Q: A phenylalanine stands out among the strands that form this site on the DUF2158 domain-containing protein of Hymenobacter montanus.

The target is MTMFAVGDTVKLKSGSPVMTVAEVEGDEVVCIWFDKSQQNKQRFPAATLIKNKPRTGSSTIVPIRPPSRHSY

The starting minibinder is SKEEIKGIAEMFNEVLAKAPEELAAKFAEGMKEQLAPFPPEEVIKGLEEFYEEMKKKGKLSKLFATVYPIVKADFEEKLAALLS

Folding the sequences together gives this model.
């Protein structure tokens, strides 16, 4: 289970506008966002969410194109 | 529009009334994400109007007063970049 904290920015794994975590209640997460001139607030199972930002630290994760150069 | 910008500000003012102070930077990022589709000049003016309106009414949360200058400065920087 991915851990979420109040203040995190998240979105649905299936795709959604970016949301902000307002509360965390067990395995459910209360999220807020503004869409179509309305304030929105909804609970989602934590399993349906992903953090919107990558981890802090080096942003240069450099995958080499094919990994399989190693013939040695 | 300014109405949408004020709606976003109101949403965050309500949430920030309950939030711990150490989360100011996280909520500032969320607020910037919601405001990103709007022209920077419109954002700045809408946020200023909202801030002054709520200040007059005594409805500004303490943490919103911390977050507001952070978010506004970001859009001021974007506006300055457009004008340079």
């Amino acid at each position: 289970m991915t851990m979420f904290a109040v203040g995190d920015t998240v979105k649905l794994k299936s795709g959604s506008p970016v949301m902000t975590v307002a509360e965390v209640e067990g395995d459910e997460v209360v999220c807020i966002w503004f869409d179509k001139s309305q304030q929105n607030k909804q609970r989602f199972p934590a399993a349906t969410l992903i953090k919107n930002k990558p981890r802090t630290g080096s942003s240069t994760i450099v995958p080499i194109r094919p990994p399989s150069r190693h013939s040695y | 529009s300014k109405e949408e910008i004020k709606g976003i500000a109101e949403m965050f003012n309500e949430v920030l009334a309950k939030a711990p102070e150490e989360l100011a930077a996280k909520f500032a990022e969320g607020m910037k994400e919601q405001l990103a589709p709007f022209p920077p000049e419109e954002v700045i003016k809408g946020l200023e109007e909202f801030y002054e309106e709520m200040k007059k009414k005594g409805k500004l949360s303490k943490l919103f007063a911390t977050v507001y200058p952070i978010v506004k400065a970001d859009f001021e920087e974007k506006l300055a970049a457009l004008l340079s």

How do they meet?

A: The binder's first helix lies against target Ile32, Phe34 and Gln39, and its second runs from target Val6 to Val18. All structures and binding outcomes here are computed predictions, not measurements.

Q: Binder Glu10 grazes target Gln39, Met11 covers target Ile32 to Phe34 and Gln39, and Phe27 meets target Val6, Gly7 and Thr20. What do Glu10Val, Met11Phe and Phe27Trp do?

A: Predicted binding is far weaker, with no reliable placement. The larger rings may crowd the interface.

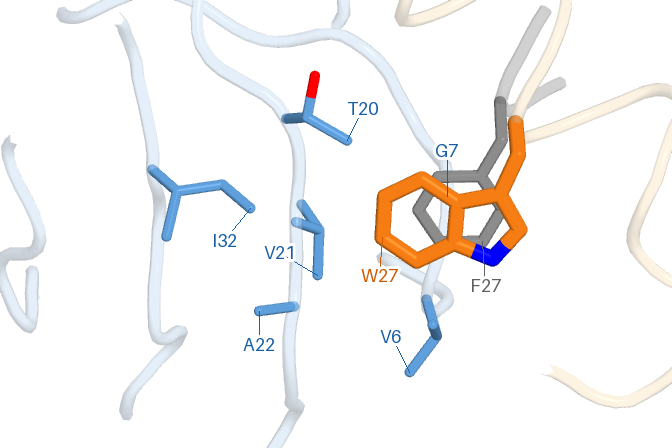
Phe27Trp near target Val6 and Thr20, with the old side chain gray, the new orange and target residues blue. The close-ups each come from a single predicted structure, whose polar contacts are dashed; the text counts only contacts that most of the models share.

Q: Binder Lys26 touches target Gly7 and forms a salt bridge with target Asp8. What about Lys26Gln?

A: Computed binding goes down and the pose is uncertain, probably because neutral glutamine cannot keep the charge pair.

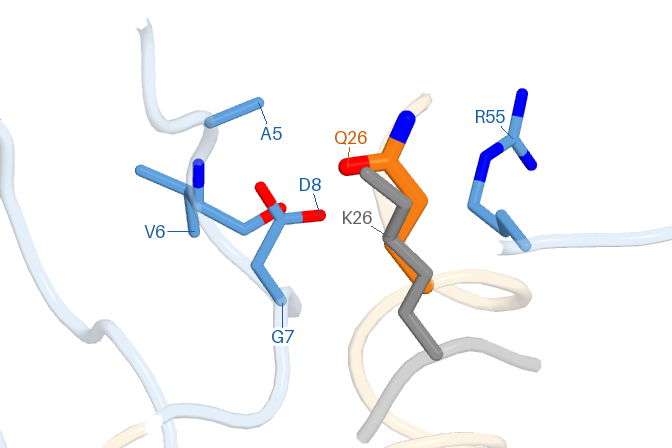
Lys26Gln near target Gly7 and Asp8.

Q: And Ala19Lys, at a binder loop position with no steady contact?

A: This variant is predicted to bind better and becomes the parent sequence. The lysine touches target Val6, hydrogen-bonds to the backbone of target Ala22 and pairs with target Glu23. Its length and charge apparently reach a patch that alanine cannot.

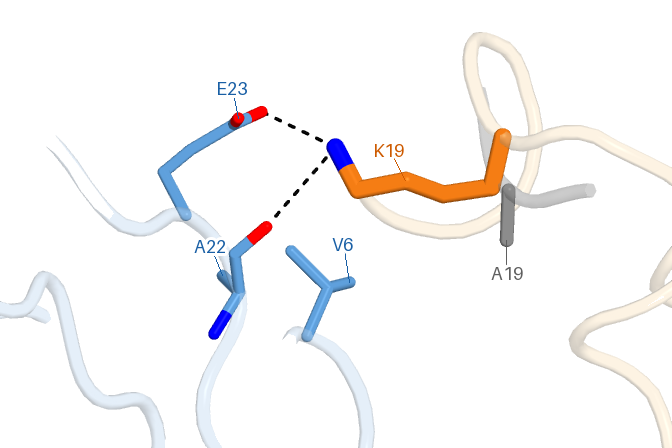
Ala19Lys near target Val6, Ala22 and Glu23.

Q: Binder Phe12 rests on target Thr20 and Ile32. How does Phe12Pro fare?

A: It is strongly disfavored by the calculation, with no dependable pose. Proline removes the aromatic ring and likely distorts the first helix.

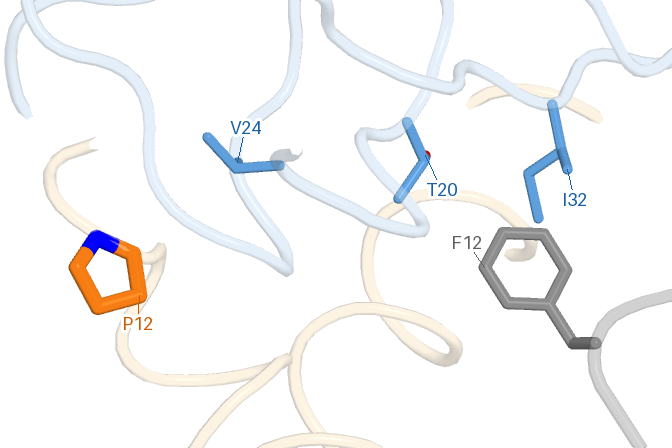
Phe12Pro, overlaid on the earlier pose, near target Thr20 and Ile32.

Q: Binder Ile8 touches target Phe34, Glu14 brushes target Gln39, and Lys26 engages target Val6 to Asp8. What of Ile8Tyr, Glu14Ala and Lys26Arg?

A: Computed binding drops sharply, and placement is unclear. Tyrosine may be too bulky, but no substitution is isolated.

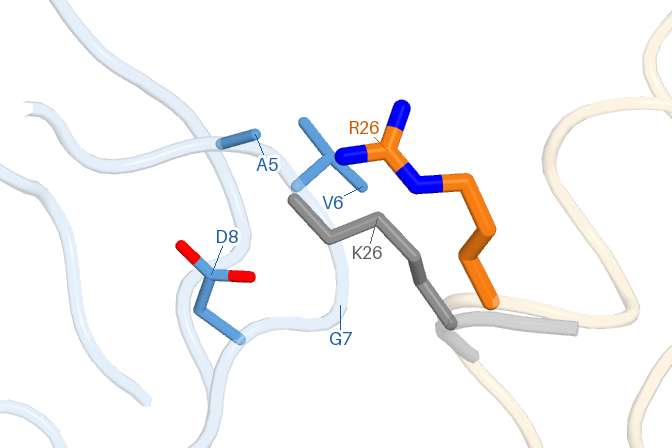
Lys26Arg near target Val6, Gly7 and Asp8.

Q: Binder Lys26 pairs with target Asp8, and Glu33 with target Lys53. What if Lys26Glu and Glu33Lys swap the charges?

A: The variant is predicted to bind much worse. Binder Glu26 only skims the surface, and Lys33 lies on target Thr9. Losing both salt bridges is the likely cost.

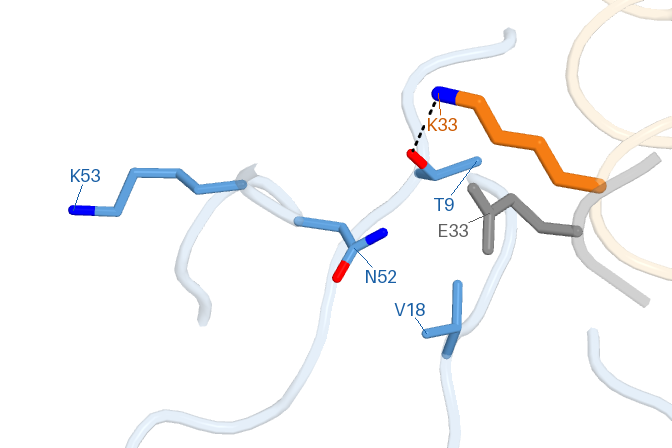
Glu33Lys near target Thr9 and Lys53.

Q: What about Glu10Tyr and Phe27Val, where the glutamate hydrogen-bonds to target Gln39 and the ring covers target Val6, Gly7 and Thr20?

A: Predicted binding is weaker. Both new residues make only glancing contact, and binder Lys19 and Lys26 lose their hydrogen bonds to the target backbone. Valine seems too small for the space.

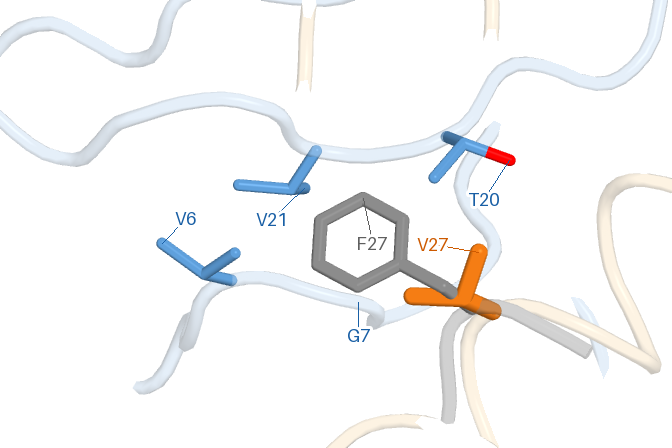
Phe27Val near target Val6, Gly7 and Thr20.

Q: Binder Gln34 hydrogen-bonds to the backbone of target Val18 and Phe34. How does Gln34Phe do with Lys26Glu, opposite target Asp8?

A: The pair is predicted to destabilize the complex. The new ring contacts target Val18 to Thr20 and Trp33, while the glutamate touches target Gly7. That packing apparently cannot replace the lost hydrogen bonds and salt bridge.

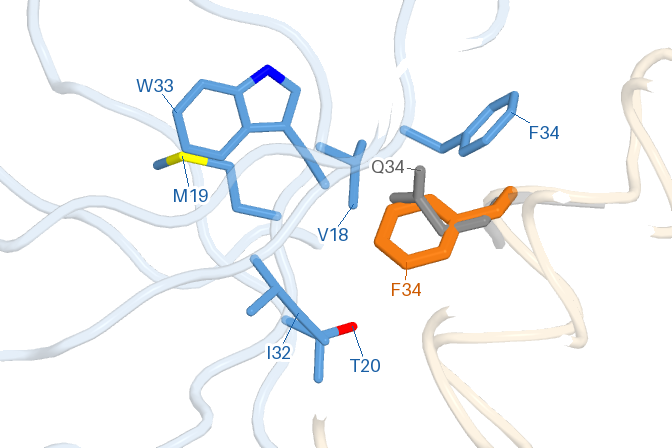
Gln34Phe near target Val18, Met19, Thr20 and Trp33.

Q: And Met11Gln with Gln34Lys, both at positions touching target Trp33 and Phe34?

A: Computed binding falls steeply, leaving no trustworthy pose. Lost nonpolar packing, lost hydrogen bonds or both could be responsible.

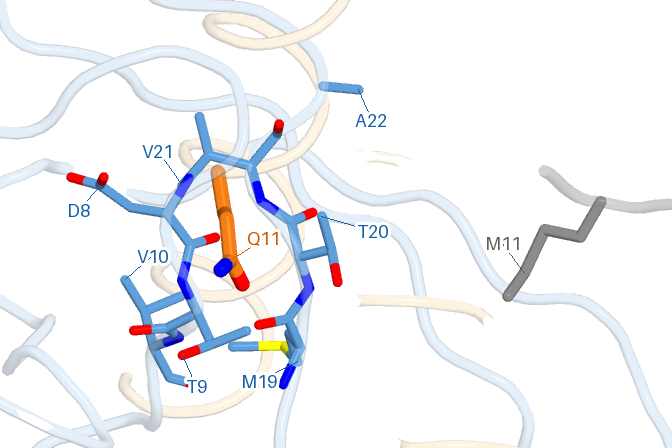
Met11Gln, overlaid on the earlier pose, with target Met19, Thr20 and Val21.

Q: Binder Glu4 touches target Phe34 and hydrogen-bonds to target Ser37, while binder Gly7 grazes target Phe34 and Gln39. What follows from Glu4Lys and Gly7Thr?

A: The calculation favors this variant, making it the parent sequence. Both new residues lie against target Phe34, and the threonine also meets target Gln39. The added packing may help, though neither substitution is tested alone.

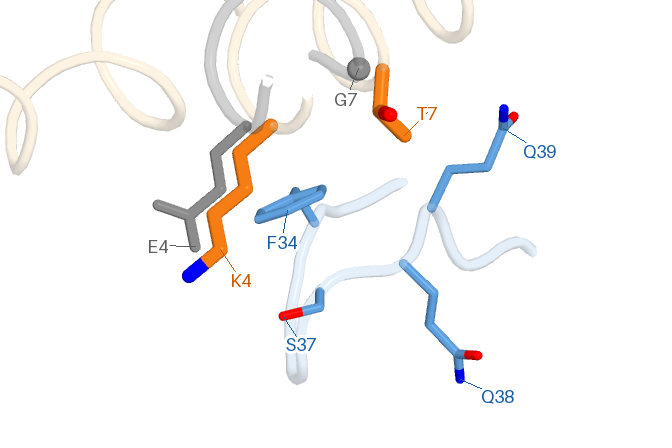
Gly7Thr and Glu4Lys near target Phe34, Ser37 and Gln39.

Q: Binder Met11 sits on target Ile32, Trp33 and Gln39, and Gly30 skims target Thr9 and Thr20. What about Met11Gln with Gly30Leu?

A: Predicted binding is much weaker, without a clear pose. Glutamine may be too polar, or leucine may lack room.

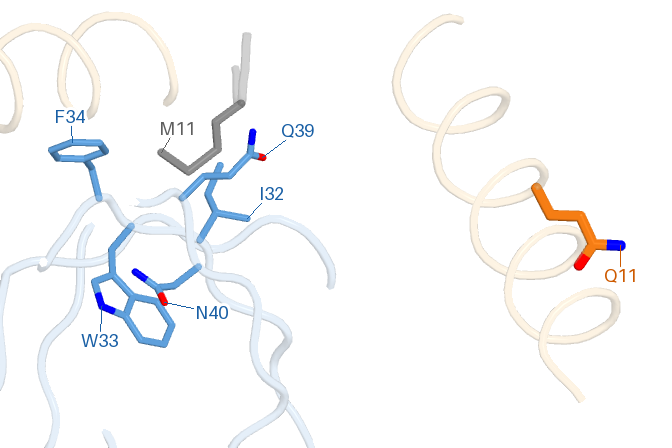
Met11Gln, overlaid on the earlier pose, near target Ile32 and Trp33.

Q: How does Lys26Gln do in this parent sequence, where the lysine bonds to both target Asp8 and the backbone of target Val6?

A: It is predicted to bind worse. Glutamine keeps only the contact with target Gly7, suggesting that lysine's polar links matter.

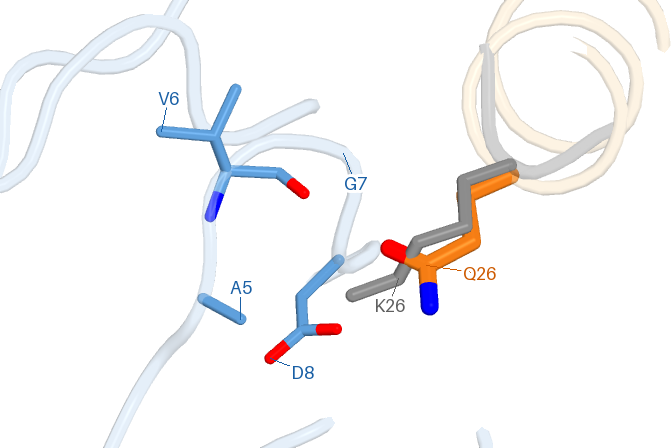
Lys26Gln near target Val6, Gly7 and Asp8.

Q: Binder Thr7 touches target Phe34 and Gln39, Val15 meets target Ala22 and Ile32, and Glu33 engages target Val18 and Lys53. What of Thr7Gly, Val15Trp and Glu33Trp?

A: Together they are predicted to stabilize the complex, and all three carry forward. The restored glycine's backbone hydrogen-bonds to target Gln39, as does binder Glu10 again. Binder Trp15 spans target Ile32 and Gln39 to Lys41, and binder Trp33 covers target Val18 and Asn52. The broad rings plausibly bury more surface.

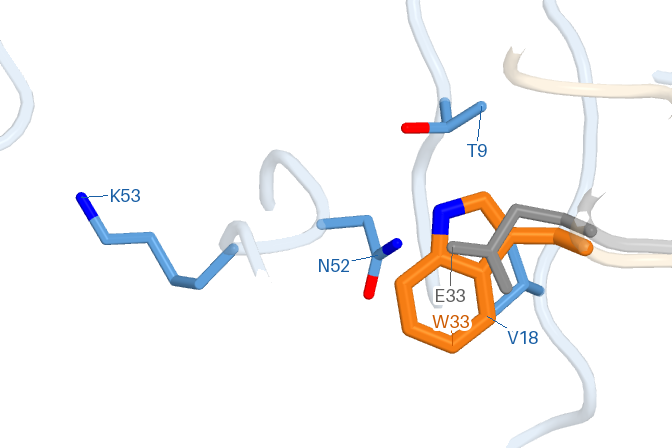
Glu33Trp near target Val18, Asn52 and Lys53.

Q: What about Leu23Ile, against target Val6, with Trp33Gln, over target Val18 and Asn52?

A: Computed binding goes far down. The pose shifts, the isoleucine hardly reaches target Val6, and the glutamine meets target Thr9, Val18 and Pro54. Either substitution could loosen the second helix's packing.

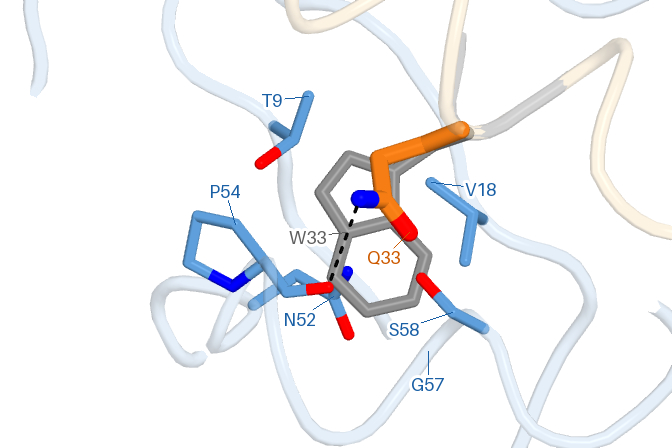
Trp33Gln, with the old binder overlaid on the new pose, near target Thr9, Val18 and Pro54.

Q: Binder Phe12 touches target Thr20, Glu14 has no steady partner, and binder Trp33 covers target Val18 and Asn52. How do Phe12Tyr, Glu14Asp and Trp33Glu fare?

A: They are heavily disfavored by the calculation. The tyrosine hydrogen-bonds to target Thr20 and the glutamate to target Asn52, while the aspartate brushes target Gln39. These gains may not offset losing the tryptophan.

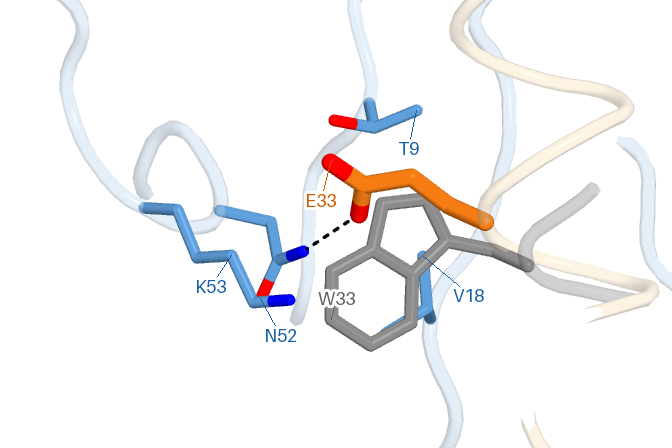
Trp33Glu near target Thr9 and Asn52.

Q: And Lys4Glu with Met11Gln, replacing two residues that lean on target Phe34?

A: The variant is predicted to bind far worse. The binder shifts, with the glutamate on target Lys36 and the glutamine on target Phe34 and Gln38. Methionine's nonpolar contact is probably missed, though Met11Gln never appears alone.

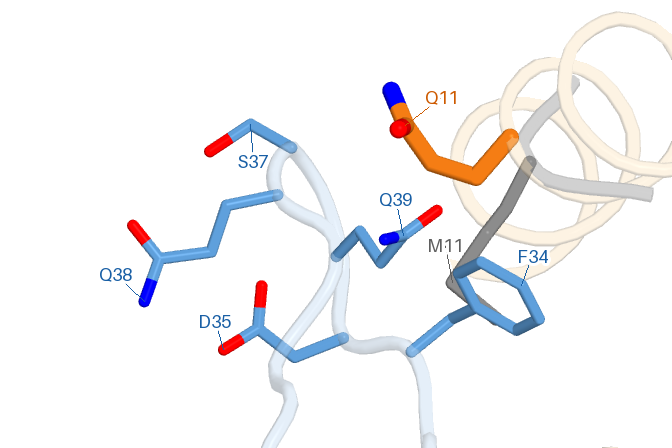
Met11Gln, with the old binder overlaid on the new pose, near target Phe34 and Gln38.

Q: What does Trp33Glu do alone, replacing the ring on target Val18 and Asn52?

A: It is predicted to destabilize the complex greatly. Glutamate touches target Val18 and regains the salt bridge with target Lys53, so the ring's packing appears worth more here than that charge pair.

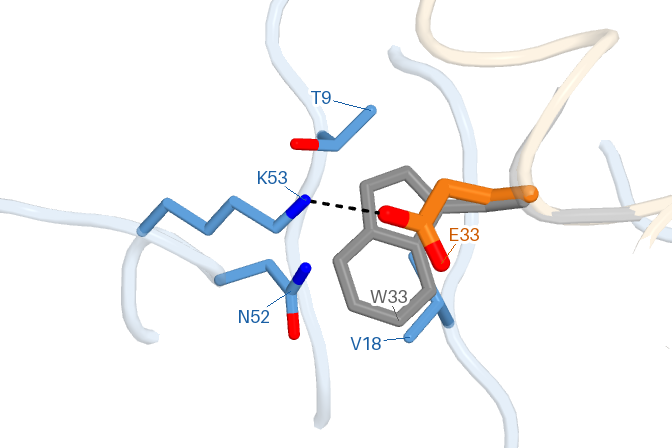
Trp33Glu near target Val18 and Lys53.

Q: Binder Glu10 hydrogen-bonds to target Gln39. What about Glu10His?

A: Predicted binding is far weaker. Histidine only grazes target Gln39. The lost hydrogen bond may contribute, but hardly explains so large a change.

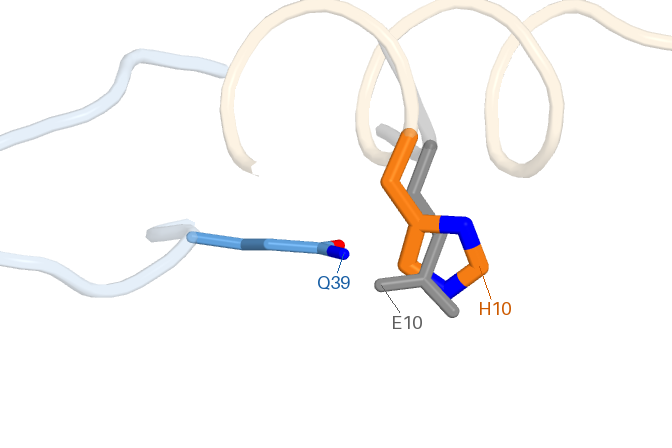
Glu10His near target Gln39.

Q: Which design comes out best overall?

A: The one carrying Glu4Lys, Val15Trp, Ala19Lys and Glu33Trp, which is predicted to bind far better than the start and has a confidently modelled interface.

Its sequence is SKEKIKGIAEMFNEWLAKKPEELAAKFAEGMKWQLAPFPPEEVIKGLEEFYEEMKKKGKLSKLFATVYPIVKADFEEKLAALLS

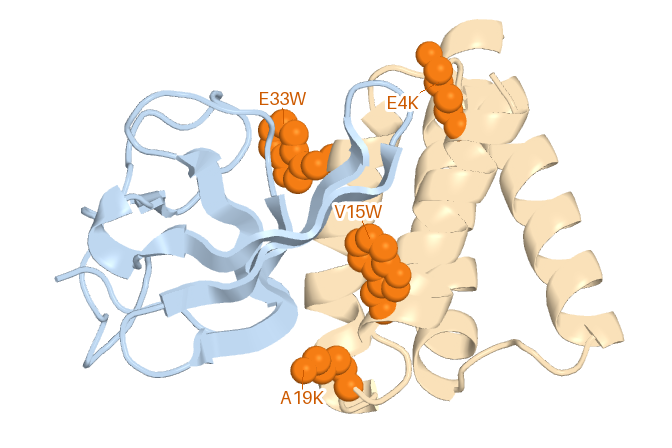
The final complex, with the target pale blue, the binder pale orange and side chains that differ from the start as orange spheres.

Q: What does this target want from a binder?

A: The predictions most clearly favor binder Lys19 beside target Glu23, Lys26 beside target Asp8, Trp33 over target Val18 and Asn52, and Glu10 beside target Gln39, each supported by a single substitution. Combined variants suggest keeping the binder's nonpolar Met11, Phe12, Trp15 and Phe27 for packing, and its Gln34 for hydrogen bonds to the target backbone. The calculation disfavors variants that put proline in the first helix, make binder position 11 polar, remove the positive charge at 26, or give up the rings at 27 and 33.